Target, a CZB domain-containing protein from Rivihabitans pingtungensis: MTGTIGAVSDASFLEAARLEHVVLKLEVYKACLGVSDKHAHDLSDHHQCRLGQWYERGRGQQFFAGHPRYKAIERPHAAMHDSARQALLAREAGDAAGVEQALSRMEDASREVMQLLAELETSAHA

Starting design, an 84-residue minibinder: MDDKLEKRIKEFLNELFPEVMEIFRKLKRRRSKDDEEDSEDFEELAKEFYEALKEAFDVAKGFGMGEAIAKFMKFLKEIAEDEQ

Folding the sequences together gives this model.
Amino acid sequence: MTGTIGAVSDASFLEAARLEHVVLKLEVYKACLGVSDKHAHDLSDHHQCRLGQWYERGRGQQFFAGHPRYKAIERPHAAMHDSARQALLAREAGDAAGVEQALSRMEDASREVMQLLAELETSAHA
Amino acid sequence: MDDKLEKRIKEFLNELFPEVMEIFRKLKRRRSKDDEEDSEDFEELAKEFYEALKEAFDVAKGFGMGEAIAKFMKFLKEIAEDEQ
């Protein structure tokens, strides 16, 4: 009972983490379009978001620390947040090439994070 | 805004709507099985998403994505009605 309930909660949390990072990207694109007044300093870093808190201090440490995909999340997760901030910094500097490069890195890191979360979710149901 | 950025945003939005619909369906399904605390976290995140998406609707209309917007607005309405 307890282990089964915990695994279901963690899998649901992984879907919420996906949504939170979709929101991050949406905010970056809105700012790049000029329809939002958010700046780079308004974006959370990878320690402040739900996935980061879960990874560093929460149930992720308790239930998934030995899973190979769990360890692989941190670097692309940090890269996703770092590149999102860099896209907005480049926009604020009027650096269109920098914006494009940062968005490319953001989307590459995003794909890696989303794939790893999906693999981790599958393992939680096993 | 340049053409490269516009293309990137269109691609993002076209992939966003079906992905988000599936995420919410999974979360709602699990919410009916899970405790109330998980429900409250998901509702707050859904509100954050709705707020963030609201401004994107104006941009999506400008890109001619009205059909995708209509589908997504119908989905959000169904989610909201289930909570009442």

The site is a helical surface where the target's L19, V22, V23, L26, Y29 and L33 form a hydrophobic strip, bordered by charged residues including E15, K30, R50 and E100. The binder lays two helices along it. Helix 1 brings I9, F12, L16 and I23 to the strip, and helix 2 brings L45, F49 and L53. All structures here are computed, and every effect on binding is a prediction drawn from them, not a measurement.

## Variant 1: R8->Y/E48->M

R8->Y/E48->M is worth a look, because it is predicted to impair binding severely. In the starting design, R8 lies against the target's Y29, L103 and S104 and forms a salt bridge with its E100, while E48 pairs with target R50. Neither replacement is charged. The variant has no reliable bound structure, so the two losses cannot be weighed separately.

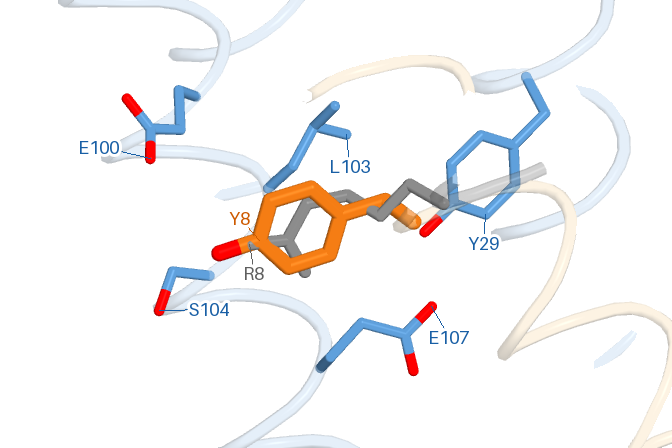
R8->Y near target Y29, E100, L103, S104 and E107, with the old side chain gray, the new one orange and target residues blue. Dashes in these pictures mark polar contacts in a single prediction; the text goes by what most predictions agree on, which may be fewer bonds.

## Variant 2: L5->M/D34->S

With L5->M/D34->S, predicted affinity stays about where it is. Methionine keeps the leucine's contact with target C32 and also reaches L103, a hydrophobic exchange with no evident gain. Position 34 sits in a loop and holds no lasting contact as either residue. The starting design remains the working design.

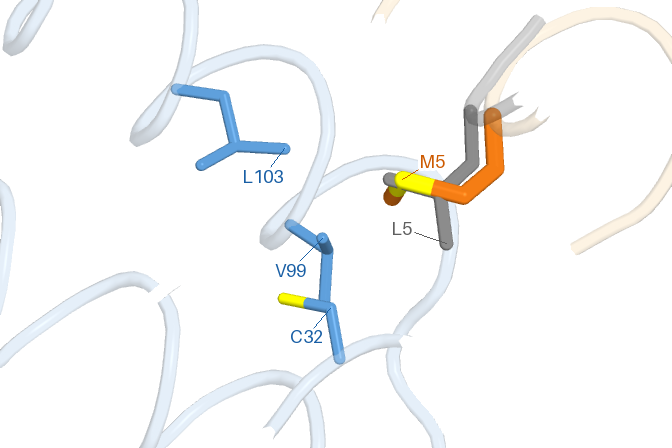
L5->M beside target C32, V99 and L103.

## Variant 3: F12->M/E48->R

F12->M/E48->R is predicted to be neutral for binding, and is not kept. M12 retains the phenylalanine's contacts with target L26 and Y29 but loses K25. R48 gives up the salt bridge to target R50 and rests against L19 instead. Elsewhere, the binder's E15 gains a bridge to target R111 while nearing the like-charged E107. The R50 bridge appears dispensable, at least alongside these changes.

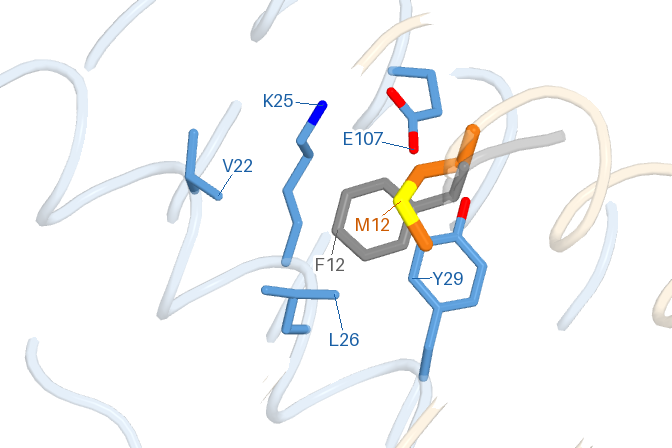
F12->M among target V22, K25, L26, Y29 and E107.

## Variant 4: M1->N/R8->Y

Here's what M1->N/R8->Y does in the model: it lowers affinity sharply, and no trustworthy complex emerges. Asparagine replaces a hydrophobic terminal residue that rested on target L33, and tyrosine again removes the charge facing target E100. R8->Y is common to this variant and variant 1, which makes it the leading suspect, though it is not tested alone.

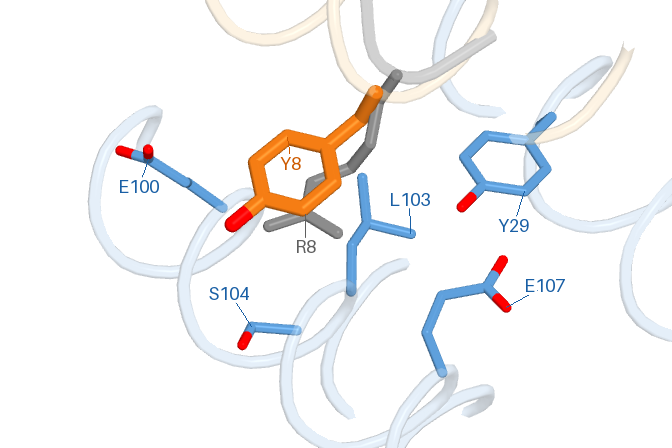
R8->Y with target Y29, E100, L103, S104 and E107.

## Variant 5: F24->W/F42->Y

Against the target, F24->W/F42->Y is expected to perform on par with the working design. W24 loses the phenylalanine's contact with target L19, as does the binder's V20. Y42 grazes target S12, F13 and A16, where F42 made no persistent contact. The larger side chains add little packing, and neither is kept.

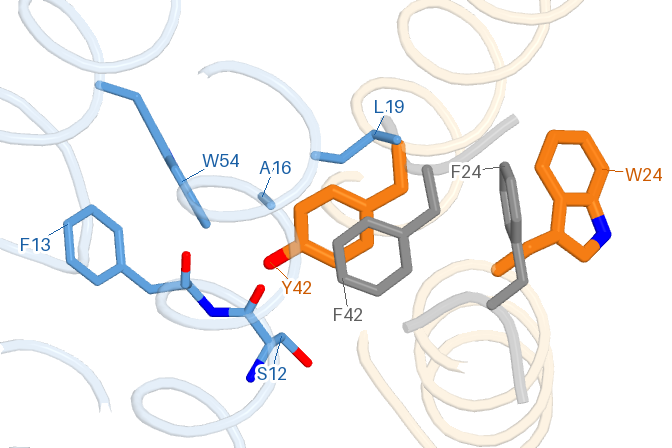
F42->Y and F24->W near target S12, F13, A16, L19 and W54.

## Variant 6: F12->Y/R30->N

F12->Y/R30->N merits a look, because it improves predicted binding. F12 lay against target K25, L26 and Y29, whereas Y12 contacts Y29 and E107. Tyrosine keeps the ring and adds a hydroxyl, which plausibly suits this border between hydrophobic and acidic surface. N30 retains target S12 but loses the arginine's contact with A11 and its salt bridge to E121. Either mutation could account for the gain, and both enter the working design.

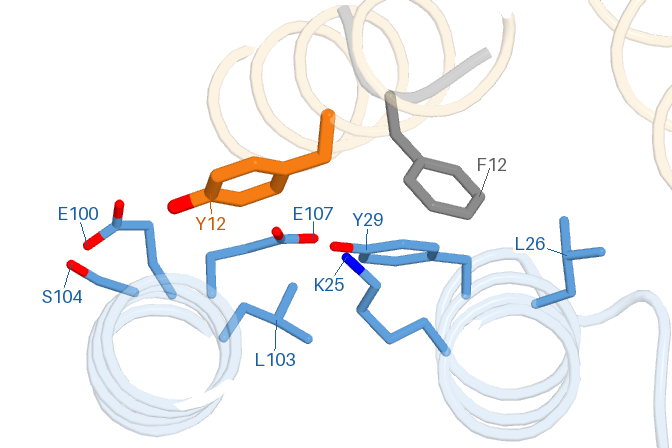
F12->Y surrounded by target K25, L26, Y29, E100, L103, S104 and E107.

## Variant 7: L13->K/L45->W

With L13->K/L45->W, affinity will probably fall steeply. In the working design, L13 lightly touches target L26 and Y29, and L45 sits against target A16 and L19. Lysine may bring charge too close to the hydrophobic strip, and tryptophan may be too bulky for the leucine's place. The model cannot dock this variant with confidence, so both explanations are inferences.

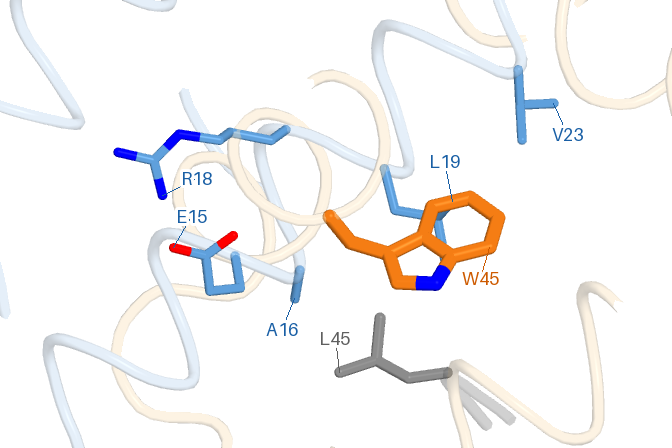
L45->W near target E15, A16, R18, L19 and V23, with the variant laid onto the earlier design's pose.

## Variant 8: L5->V/D38->T

L5->V/D38->T looks neutral for predicted binding, and the working design stands. L5 now lies on target A96, V99 and E100, and the shorter valine keeps the first two. T38 loses a faint contact with target S9. The binder's D2 picks up target A96, while its R8 loses the bridge to E100, suggesting that this bridge is not all the arginine contributes.

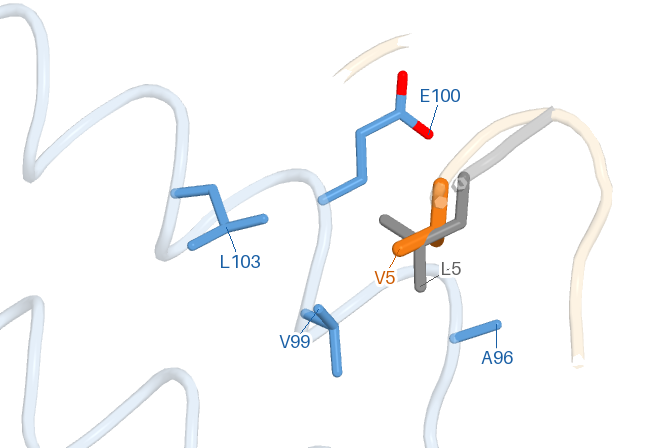
L5->V beside target A96, V99, E100 and L103.

## Variant 9: Y12->W/A52->D

Y12->W/A52->D leaves computed affinity essentially unchanged, and is not kept. Tryptophan retains target Y29 and E107 and extends to L103 and S104. D52, replacing an alanine that brushed target V23 and L26, puts a negative charge near target E27. Repulsion there may cancel the broader packing, or both effects may be small.

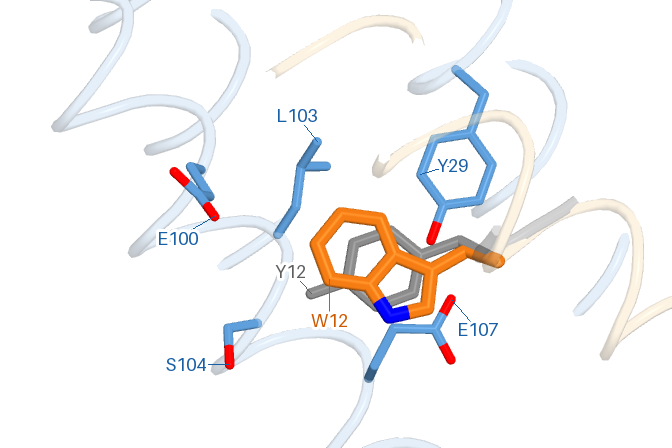
Y12->W with target Y29, E100, L103, S104 and E107.

## Variant 10: V20->L

The V20->L variant is predicted to outperform the working design, and it is carried forward. As a single mutation, it earns the credit. Valine lightly touches target V22, leucine lightly touches L19, and the binder's L45 gains contact with target E15. These small changes do not fully explain the result. Leucine's longer reach and stronger preference for helices may help seat helix 1.

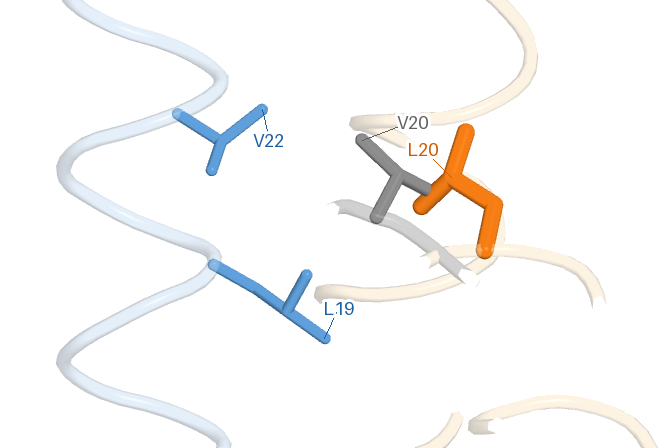
V20->L next to target L19 and V22.

## Variant 11: M1->A/D38->E

M1->A/D38->E is worth noting, because it impairs predicted binding. Alanine loses the methionine's contact with target L33, while neither acid at position 38 engages the target consistently. The binder's L45 also leaves target E15, although its K26 gains a bridge to that residue and its E19 reaches target V22. Lost hydrophobic cover on L33 is a plausible cause. Neither mutation is kept.

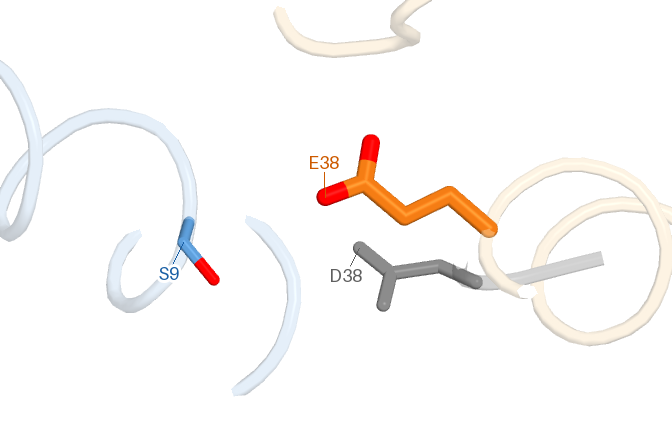
D38->E near target S9, with the old binder laid onto the new pose.

## Variant 12: R8->F/Y12->W

With R8->F/Y12->W, expected affinity drops a long way, and no dependable binding pose is found. In the working design, R8 contacts target Y29, L103 and S104 and bridges to E100, while Y12 lies on target K25, L26 and Y29. Since W12 is tolerated in variant 9, suspicion falls on the loss of arginine, though two bulky rings a helical turn apart could also crowd each other.

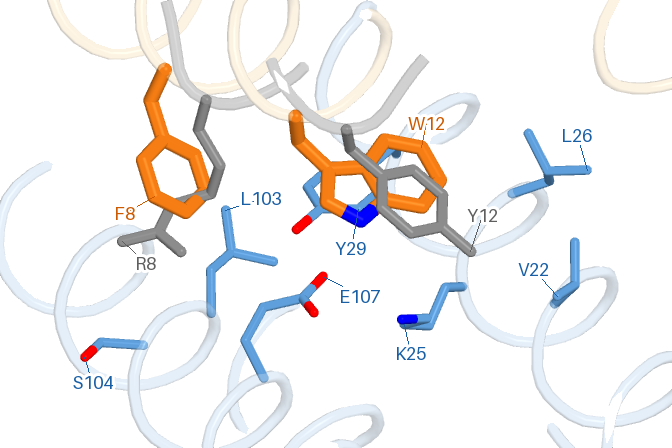
Y12->W and R8->F among target V22, K25, L26, Y29, L103, S104 and E107.

## Variant 13: E37->S

E37->S is neutral for binding in the model. The glutamate, early in helix 2, has no stable target contact, and serine only grazes target I5. This peripheral charge seems to matter little, and the working design keeps E37.

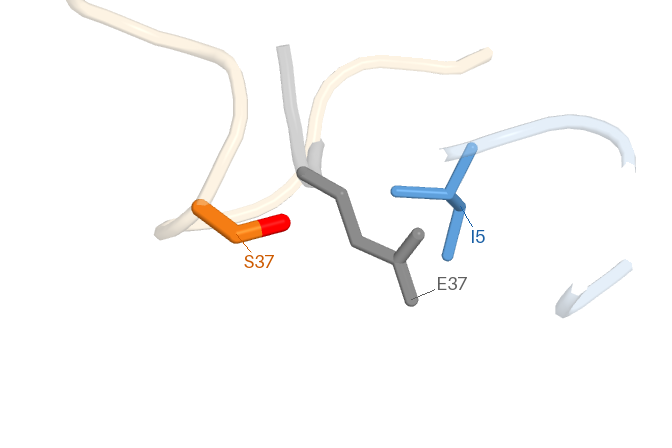
E37->S near target I5.

## Variant 14: D2->Y/E48->D

Here's what D2->Y/E48->D does to predicted affinity: it lowers it greatly. E48 lies against target A16, L19, E20 and R50. The shorter aspartate keeps L19 and the salt bridge to R50 but loses the other packing. Y2 loses a light touch on target A96, and the binder's M1 comes off target L33. Since the longer R48 is tolerated in variant 3, reach may matter more than charge at position 48, but the disturbed N-terminus could equally be responsible.

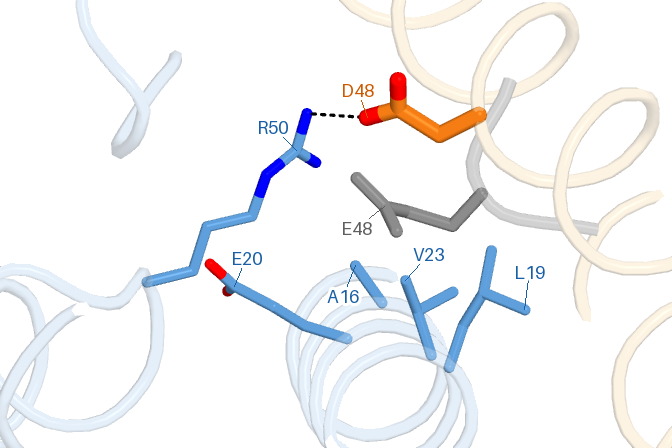
E48->D beside target A16, L19, E20, V23 and R50.

## Variant 15: R8->E/L45->F

Against the target, R8->E/L45->F is predicted to perform far worse than the working design. Glutamate puts a negative charge where arginine paired with target E100. Phenylalanine puts a rigid ring where leucine fitted against target E15 and A16. Repulsion and crowding are both plausible, but without a credible bound structure neither can be confirmed.

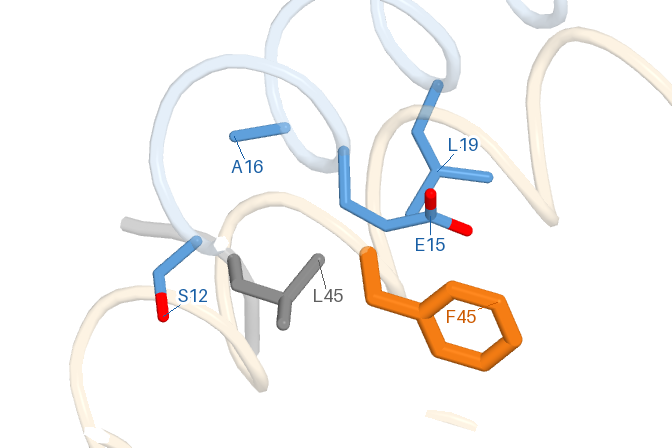
L45->F near target S12, E15, A16 and L19, with the variant laid onto the earlier design's pose.

## Variant 16: F24->Y/D41->E

F24->Y/D41->E deserves a look, because it improves predicted binding, and both mutations are kept. Neither ring at position 24 holds a target contact here, and E41 loses the aspartate's salt bridge to target R59. The binder's L16 shifts from target V22 to Y29, its E19 takes up V22, and its L45 leaves target E15. The mutated residues' own contacts do not explain the gain, which may come from altered seating of the helices.

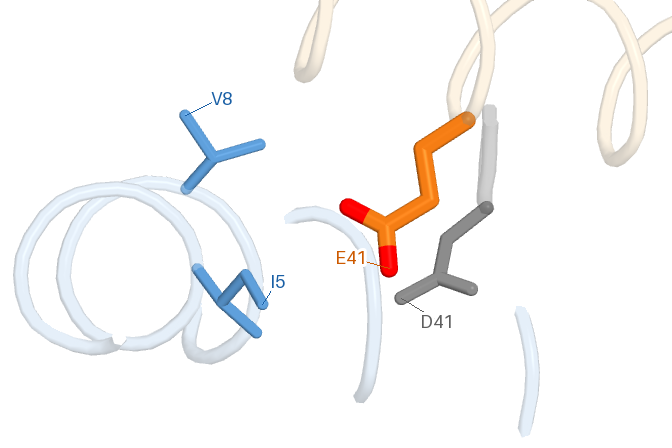
D41->E near target I5 and V8, with the old binder laid onto the new pose.

## The final design

The best design overall is variant 16, carrying F12->Y/V20->L/F24->Y/R30->N/D41->E. It is predicted to bind far better than the starting design, and its interface is modeled with confidence.

Final sequence: MDDKLEKRIKEYLNELFPELMEIYRKLKRNRSKDDEEDSEEFEELAKEFYEALKEAFDVAKGFGMGEAIAKFMKFLKEIAEDEQ

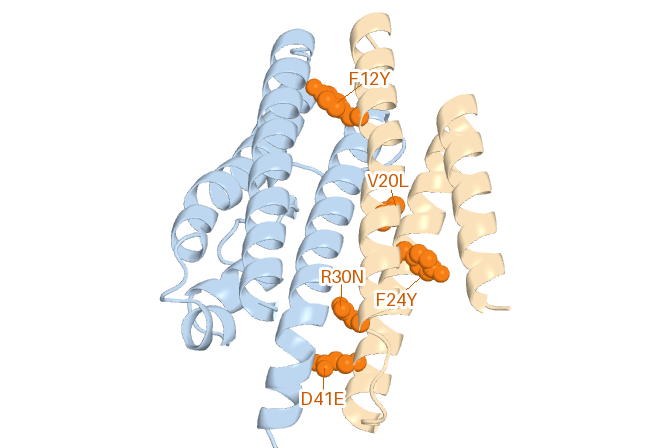
The whole final complex, with the target pale blue, the binder pale orange and side chains that differ from the start as orange spheres.

## What this target wants

The predictions favor continuous hydrophobic cover along the target's strip. On helix 1, the binder's I9 and L16 cover the region around target L26, Y29 and L33, while its L20 and I23 cover target V22 and L19. On helix 2, F49, A56 and F63 meet target L19, L26 and L33, respectively. Most of these positions are not varied, so their importance is inferred from structure. Leucine over valine at position 20 is the one gain traced to a single mutation.

Binder position 12 accepts several large side chains, with tyrosine in the best design, against target Y29, L103 and E107. Position 5 tolerates leucine, methionine or valine. At the edges, the final model pairs the binder's R8, E19, K26, E48 and E55 with target E100, K25, E121, R50 and K30, respectively. Salt bridges alone are a poor guide, however, since two predicted improvements each give one up.

The predictions most consistently favor keeping arginine at binder position 8, as every aromatic or acidic replacement accompanies a large loss. They also argue against aromatic bulk at 45, lysine at 13, a shortened side chain at 48, and changes that take M1 off target L33. Each of these cautions rests on paired mutations, so none is established for one residue alone.